# Nanobody variants against DNA-3-methyladenine glycosylase II

The starting design was a 117-residue nanobody directed at bacterial DNA-3-methyladenine glycosylase II, an enzyme that removes alkylated bases from DNA. Nobody measured binding here: all structures and outcomes came from a structure prediction model.

Target sequence: MKPKYWDKATKELSLKDPILKKIISRHINKYLVPSNDPFNTLVNSIIGQQISTHAAKSIKTKLEKLTKIDAKGILSKKSDELRKCGLSNMKVNYLVNISERVENKMTDFNHISNLEDEEAKNELMKIKGIGPWTAEMFLIFYLSRPNILPKGDVGIINSLINLYGEKNKDSINFENFFIKWSPWNSVASWFLWRNIDDTDVSY

Starting nanobody: EVQLVESGGGLVQPGGSLRLSCAASGGSLSKYITGWFRQAPGKEREFVAAIRWSTLNTAYADSVKGRFTISADNSKNTAYLQMNSLKPEDTAVYYCAKFDNYGNQDWGQGTLVTVSS

A model of the two together, with the target as the first chain:
């Protein structure tokens, strides 16, 4: 379902930023569709760390054939079975750990959903294998938080270099972009990702 | 509910200066970003400058960078826009707005700035 803020955000970003205005105008009627499954969202993000979207989909398909994607399903399988889906030893460890935390009530997604952005991010990052980027994907794609700017995202970094005349990663003043695009940084980020896909850049 | 009142607009000659104020009541601004926007006759509203209250970090539109300075005074719950080296194209109604991280926003009624020789 389209986020309730989407149409307001695209209009306001277009008024704030001429570059985003062009990108938004080329993607009319396109919008983020949030996930309704927080555990599955984290599983997807863990699987996708440091590999292509195609490789991540292949692994996810094998995992779905092996078990239902929930904490009990993951815990019901031996590590060897999970690895045969294509998961690294490290990713198997991450999936088992998050599954244990959910089963033991150490991770409460409903509680996290009630936290402000920084607190929610910090709470997610207590989970082994969840760094800033994975937490930010959860906030954007599951929690539909409208004002997240993923500073470590290669796609965002490349867009800022290519579209805004930044020389390299180190020259980017993310705080200036965050302030300018607020409160719609998640929407700005989504359109930057959209534009990269159109320029044949993948990650 | 936070209410915002702009003041300090007026008529000024090119090259002159004005200082706009945005006073807030009904709540603290410390968790928010405050922004200045402007709308010239017959044109769309455009971004001018913004400040994050928690860090005092700022962002500016390219057209005003180096000429305008946004600032905030927590003790007065007020944001300011110092406008120097004003040009006729700066003529507009100036609005202040406050934003939270969830898309909620409050706007003032605006103050007119006219730059005319």
């Amino acid at each position: 379902m389209k986020p309730k803020y989407w149409d307001k955000a695209t209009k306001e970003l277009s008024l704030k930023d001429p570059i985003l205005k062009k990108i938004i105008s080329r993607h009319i009627n396109k919008y983020l569709v949030p996930s309704n499954d927080p555990f599955n969202t984290l599983v997807n993000s863990i699987i996708g760390q440091q590999i292509s979207t195609h490789a991540a989909k292949s692994i996810k398909t094998k995992l779905e054939k092996l078990t239902k994607i929930d904490a009990k399903g993951i815990l019901s399988k031996k590590s060897d079975e999970l690895r045969k889906c294509g998961l690294s030893n490290m990713k198997v460890n991450y999936l088992v750990n998050i599954s244990e935390r959910v089963e033991n009530k150490m991770t409460d997604f409903n509680h996290i959903s009630n936290l402000e952005d920084e607190e929610a991010k910090n709470e997610l990052m207590k989970i082994k294998g969840i760094g800033p980027w994975t937490a930010e994907m959860f906030l954007i794609f599951y929690l539909s938080r409208p004002n997240i700017l993923p500073k470590g995202d290669v796609g965002i970094i490349n867009s800022l270099i290519n579209l805004y005349g930044e020389k390299n990663k180190d020259s980017i003043n993310f705080e200036n972009f965050f302030i300018k695009w607020s409160p719609w940084n998640s929407v700005a980020s989504w359109f930057l990702w959209r534009n990269i896909d159109d320029t044949d850049v993948s990650y | 509910e936070v209410q915002l009142v702009e003041s300090g607009g007026g008529l000024v000659q090119p090259g002159g200066s004005l200082r706009l104020s945005c006073a807030a009541s009904g709540g603290s601004l410390s968790k928010y970003i405050t922004g200045w926007f402007r709308q010239a006759p017959g044109k769309e509203r455009e971004f001018v400058a913004a400040i994050r209250w928690s860090t005092l970090n700022t962002a500016y539109a390219d057209s005003v960078k180096g000429r305008f300075t946004i600032s905030a005074d927590n003790s007065k719950n007020t944001a300011y826009l110092q406008m120097n080296s004003l040009k006729p194209e700066d003529t507009a109604v100036y609005y202040c707005a406050k934003f939270d991280n969830y898309g909620n926003q409050d706007w003032g009624q605006g103050t007119l700035v006219t730059v005319s020789s």

Residues are numbered sequentially along each chain, without an antibody numbering scheme.

The nanobody's CDR2 lay against the target helix bearing Glu175, Phe178 and Ile179, joined by Ile33 from CDR1. Also in CDR1, Lys31 formed a salt bridge with target Glu116. CDR3 reached the target's loop residues Arg145, Asn147 and Pro183, as well as its helical Glu12. Framework residues Phe37 and Glu44 rested on target Lys16 and Leu15, respectively.

Each variant was compared with its parent, the best design at that point.

## Asn101→Gly

In the nanobody's CDR3, Asn101 hydrogen-bonded to target Asn147 and packed against it. The change to glycine was likely a major setback, and the model could not place the variant confidently. Removing the amide and loosening the backbone may both have contributed.

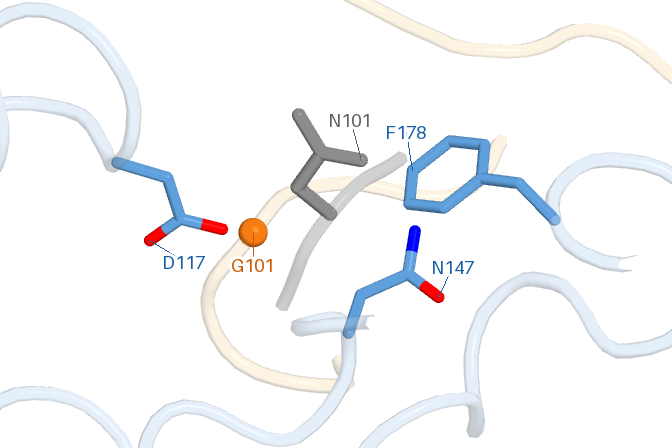
Asn101→Gly near target Asp117, Asn147 and Phe178, with the old side chain gray, the new one orange and target residues blue. Throughout, dashed lines are the polar contacts of just the one model drawn; a bond that most other predictions lack is treated as absent in the text.

## Tyr102→Glu

Tyr102, next along CDR3, leaned on target Arg145. The model suggested that glutamate here did not affect recognition of the target. It only grazed target Pro146, so the ring's packing appeared dispensable. The parent was kept.

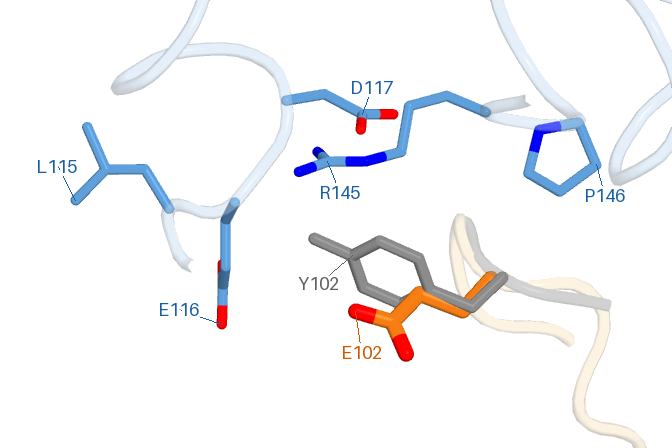
Tyr102→Glu beside target Glu116, Arg145 and Pro146.

## Arg52→His

Arg52 in CDR2 made a salt bridge with target Glu175 and packed against it, Phe178 and Ile179. Histidine tended to worsen predicted binding and gave no reliable pose. Shorter and mostly uncharged, it probably could not combine ion pairing with nonpolar contact as arginine did.

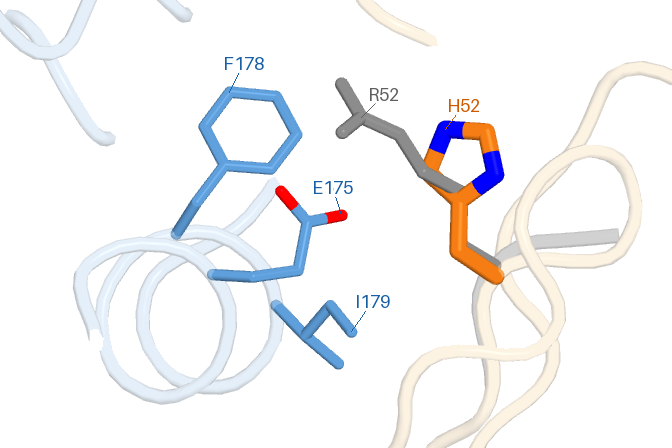
Arg52→His with target Glu175, Phe178 and Ile179.

## Arg52→Trp

The same arginine, spanning the target's acidic Glu175 and its hydrophobic neighbors, became tryptophan. As a result, much predicted affinity was lost, and the pose was uncertain. An indole offers ample nonpolar surface, but it lacks the charge and may have been too bulky.

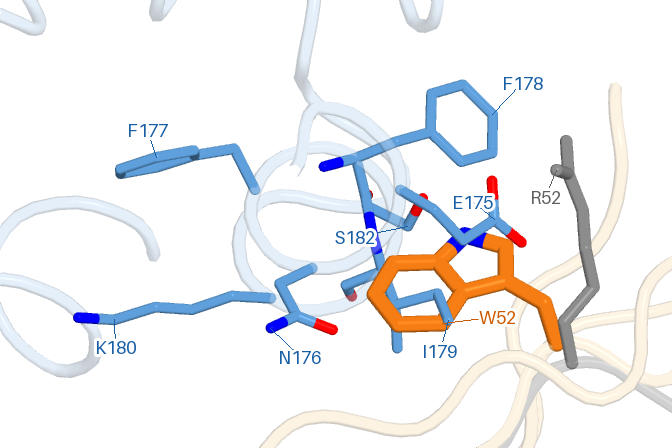
Arg52→Trp laid onto the parent's pose, near target Glu175, Phe178 and Ile179.

## Gly103→Met

Gly103 in CDR3 only brushed target Lys8, Pro146, Pro183 and Trp184. Methionine there made a far worse binder in the prediction, with no dependable placement. There may have been no room for it, or the loop may have needed backbone angles that suit glycine.

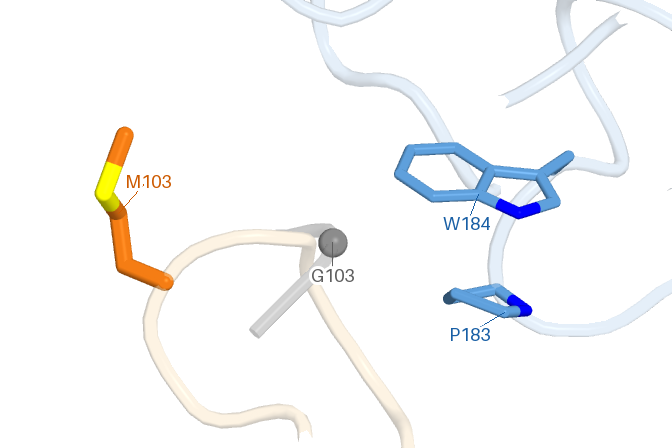
Gly103→Met laid onto the parent's pose, beside target Pro183 and Trp184.

## Ile33→Val

Ile33 in CDR1 sat against target Phe178 and Ile179. Shortening it to valine was likely a severe setback, leaving the complex poorly defined. Valine is similarly branched and nonpolar but one carbon smaller, which suggested that this patch needed a close fit.

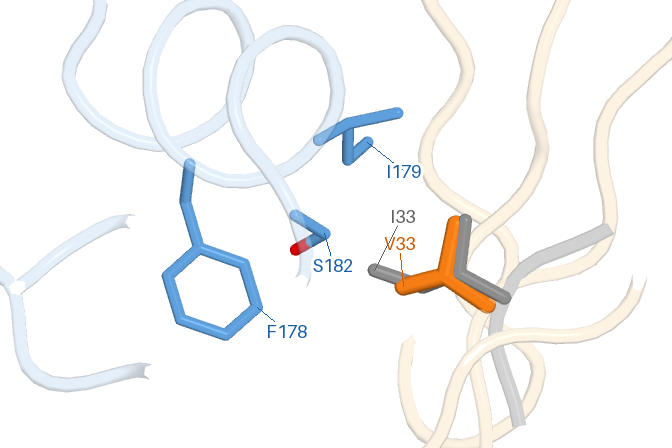
Ile33→Val facing target Phe178, Ile179 and Ser182.

## Asp100→Glu

Asp100 in CDR3 had only glancing contact with target Pro183. The model suggested that glutamate greatly hindered recognition, and it settled on no trustworthy pose. The charge was unchanged, and the interface contacts did not explain the result.

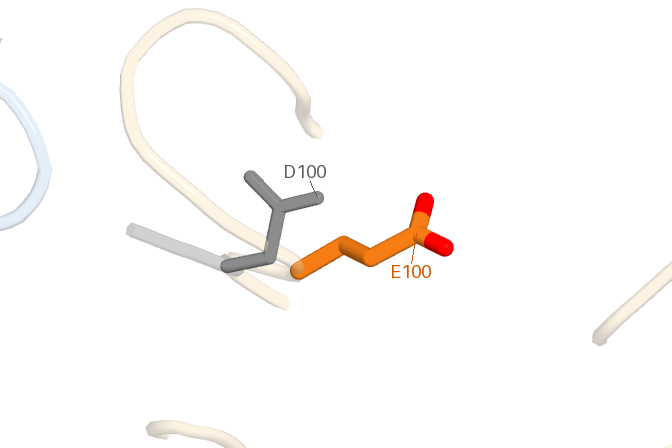
Asp100→Glu laid onto the parent's pose, with no target residue close enough to be drawn.

## Asn101→Leu

Leucine replaced the CDR3 asparagine that hydrogen-bonded to target Asn147. It tended to worsen predicted binding sharply, and the docking was unreliable. Leucine has roughly asparagine's shape without its polar group, so this and the glycine variant together pointed to a need for the amide.

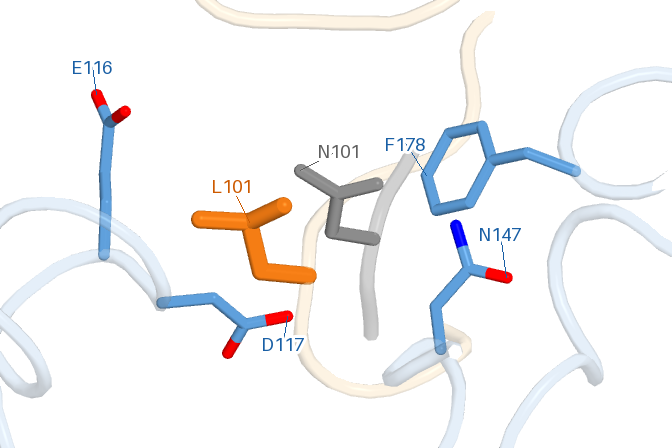
Asn101→Leu near target Asp117, Asn147 and Phe178.

## Gln105→Glu

Gln105 in CDR3 hydrogen-bonded to target Glu12. With the change to glutamate, predicted affinity was gained, and this variant became the parent.

Glu105 packed against target Lys8 and formed a salt bridge with it, which apparently outweighed the like charge of nearby Glu12. Elsewhere, nanobody Ala59 picked up contact with target Lys180, while Asn101 lost its packing on target Asn147 but kept the hydrogen bond.

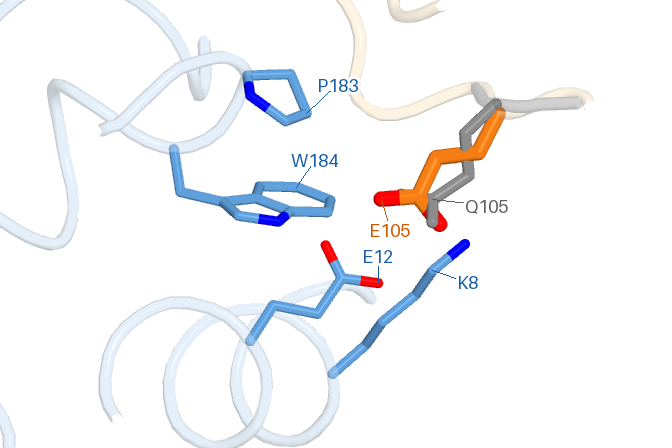
Gln105→Glu with target Lys8, Glu12, Pro183 and Trp184.

## Glu105→Pro

The nanobody's new Glu105, paired with target Lys8, was exchanged for proline. The prediction was a much worse binder whose position was in doubt. Proline cannot make the salt bridge, and its ring may also have distorted the end of CDR3.

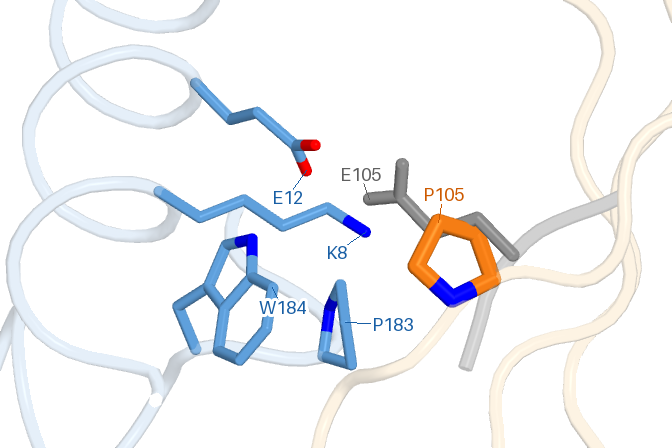
Glu105→Pro near target Lys8 and Glu12.

## Phe99→Ile

Phe99, early in CDR3, packed against target Pro183. Isoleucine there was likely an improvement, and it was carried forward alongside Glu105.

Ile99 touched both Ser182 and Pro183 of the target, although nanobody Glu105 no longer packed against target Lys8. A compact, branched side chain may have fitted this loop more closely than a flat ring.

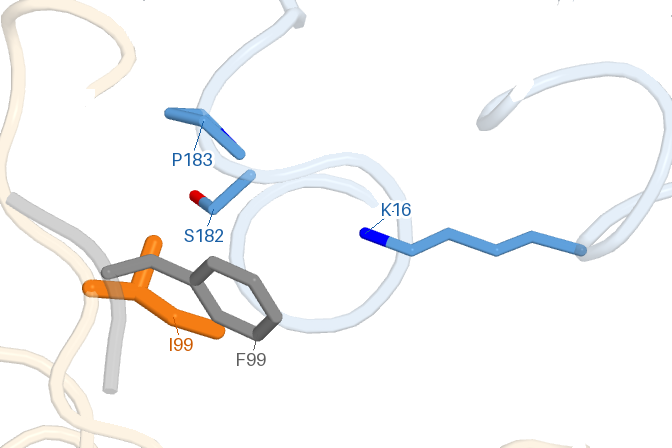
Phe99→Ile with target Lys16, Ser182 and Pro183.

## Ile33→Glu

Glutamate took the place of the CDR1 isoleucine resting on target Phe178 and Ile179. The model suggested that this badly hindered recognition, and it produced no convincing pose. Burying a carboxylate against nonpolar residues is costly, and like valine, glutamate presumably failed to reproduce isoleucine's fit.

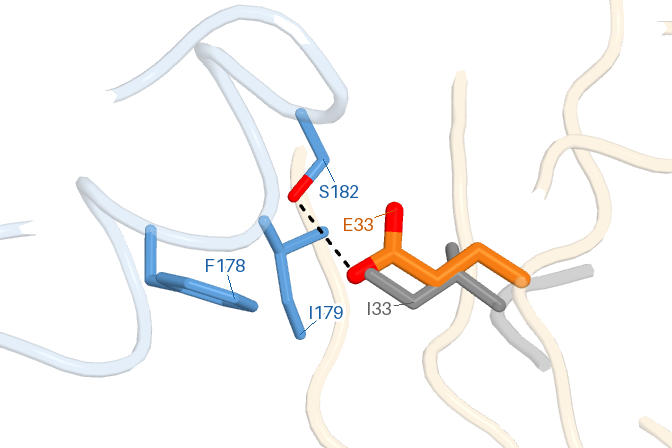
Ile33→Glu facing target Phe178, Ile179 and Ser182.

## Asp100→Ile

In the current parent, nanobody Asp100 just skimmed target Asn147 and Pro183. Isoleucine tended to worsen predicted binding greatly, again without a secure placement. Since both an acidic and a nonpolar replacement fared poorly, aspartate may have been shaping CDR3 itself, though the contacts could not confirm that.

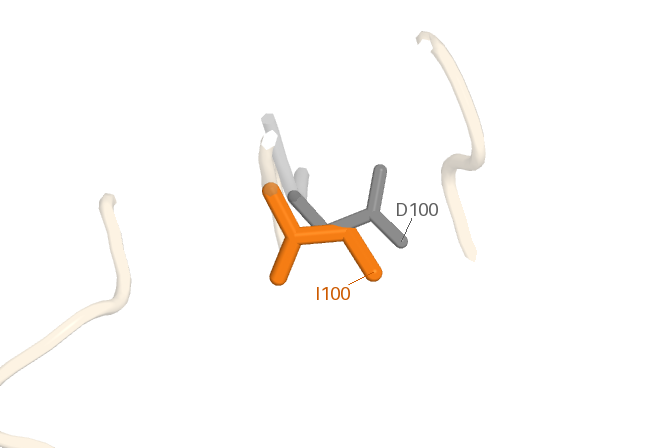
Asp100→Ile, with no target residue near enough to be drawn.

## Tyr102→Ser

Nanobody Tyr102 now made only light contact with target Glu116, Asp117, Arg145 and Pro146. With serine in its place, predicted affinity was neither gained nor lost, and the parent stayed. Ser102 merely brushed target Pro146, again suggesting that the ring added little.

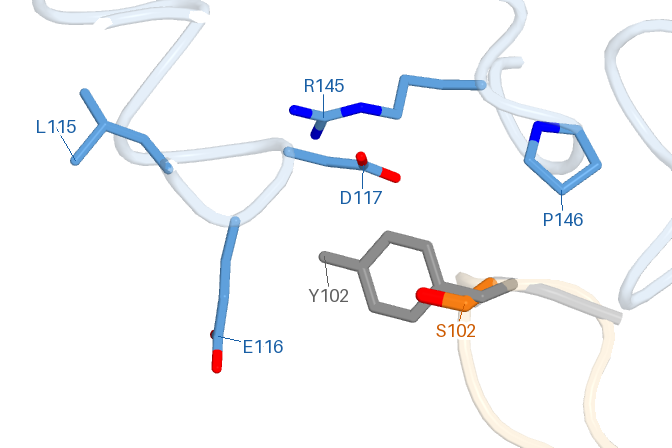
Tyr102→Ser beside target Glu116, Asp117, Arg145 and Pro146.

## Arg52→Asn

Nanobody Arg52 still paired with target Glu175 and lay across Phe178 and Ile179. Asparagine gave a far worse predicted binder.

Asn52 hydrogen-bonded to target Glu175 and touched Ile179, and nanobody Tyr102 gained a hydrogen bond to target Glu116. However, the salt bridge and the packing on Phe178 were gone. Together with histidine and tryptophan, this suggested that the position needed a long, flexible, positively charged side chain.

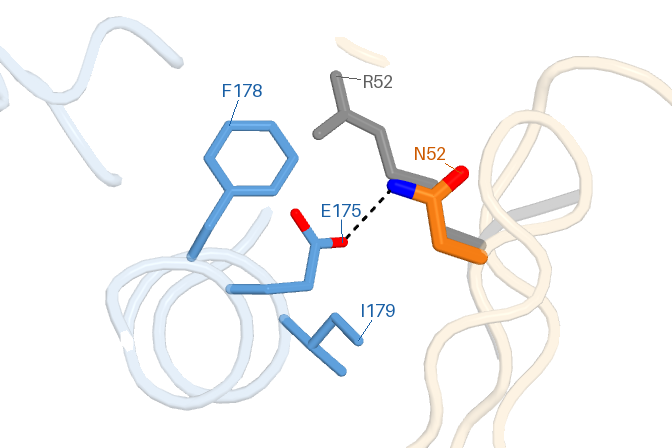
Arg52→Asn with target Glu175, Phe178 and Ile179.

## Asn57→Gly

Asn57 in CDR2 packed against target Glu175. The change to glycine was likely an improvement, and the variant became the parent.

Gly57 only grazed target Glu175 and Ile179, while nanobody Thr55 gained packing on Glu175. Removing the side chain may have let CDR2 settle more comfortably against the helix.

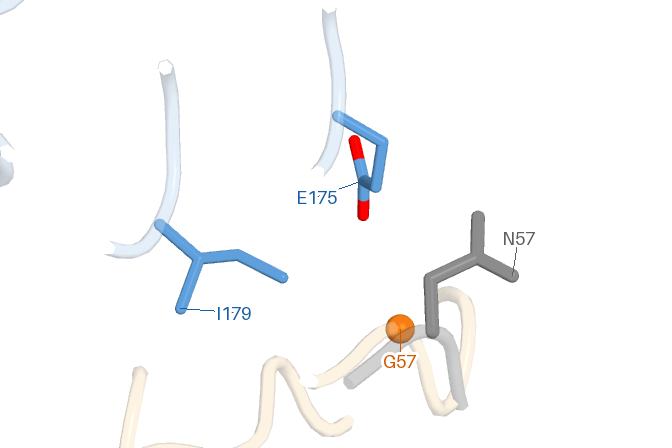
Asn57→Gly near target Glu175 and Ile179.

## Tyr102→Val

In this parent, nanobody Tyr102 hydrogen-bonded to the backbone of target Asp117 and packed against Asp117 and Arg145. The model suggested that valine left recognition about the same, so tyrosine was retained. Val102 kept only faint contact with target Pro146, implying that even tyrosine's fuller contacts brought little net benefit.

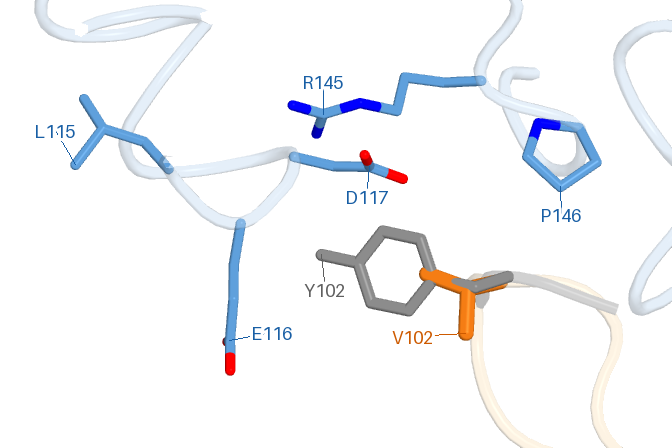
Tyr102→Val beside target Asp117, Arg145 and Pro146.

## Asn57→Gly/Phe99→Ile/Gln105→Glu

The best design overall carried these three changes. It was predicted to bind far better than the starting design, and its interface was modelled with confidence.

Final nanobody: EVQLVESGGGLVQPGGSLRLSCAASGGSLSKYITGWFRQAPGKEREFVAAIRWSTLGTAYADSVKGRFTISADNSKNTAYLQMNSLKPEDTAVYYCAKIDNYGNEDWGQGTLVTVSS

Its Thr58 backbone hydrogen-bonded to target Asn176, and both original framework contacts persisted. The initial salt bridge from nanobody Lys31 to target Glu116 was absent.

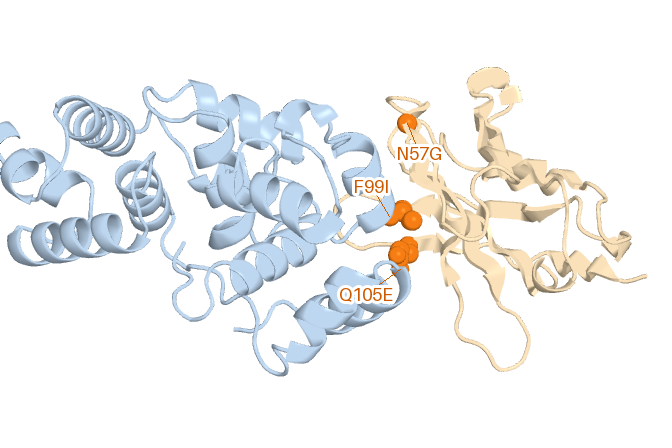
The final complex, with the target pale blue, the nanobody pale orange and side chains that differ from the start as orange spheres.

## What the target wants

The predictions favor a close fit to the target helix carrying Glu175, Phe178 and Ile179. Nanobody Arg52 supplies both charge and packing there, Ile33 adds nonpolar contact, and glycine is preferred to asparagine at 57. Nanobody Thr55 and Ala59 also touch this helix, but were never varied.

In CDR3, they favor isoleucine over phenylalanine at 99 against target Pro183, asparagine at 101 to hydrogen-bond with target Asn147, and glutamate at 105 to pair with target Lys8. Asp100 and Gly103 appear worth keeping despite their slight contacts. Position 102 tolerated acidic, small polar and nonpolar replacements, with no predicted gain.

The changes the predictions argue against are shortening or charging the nanobody's Ile33, giving up its Arg52 or the Asn101 amide, replacing Asp100, adding bulk at 103 and placing proline at 105.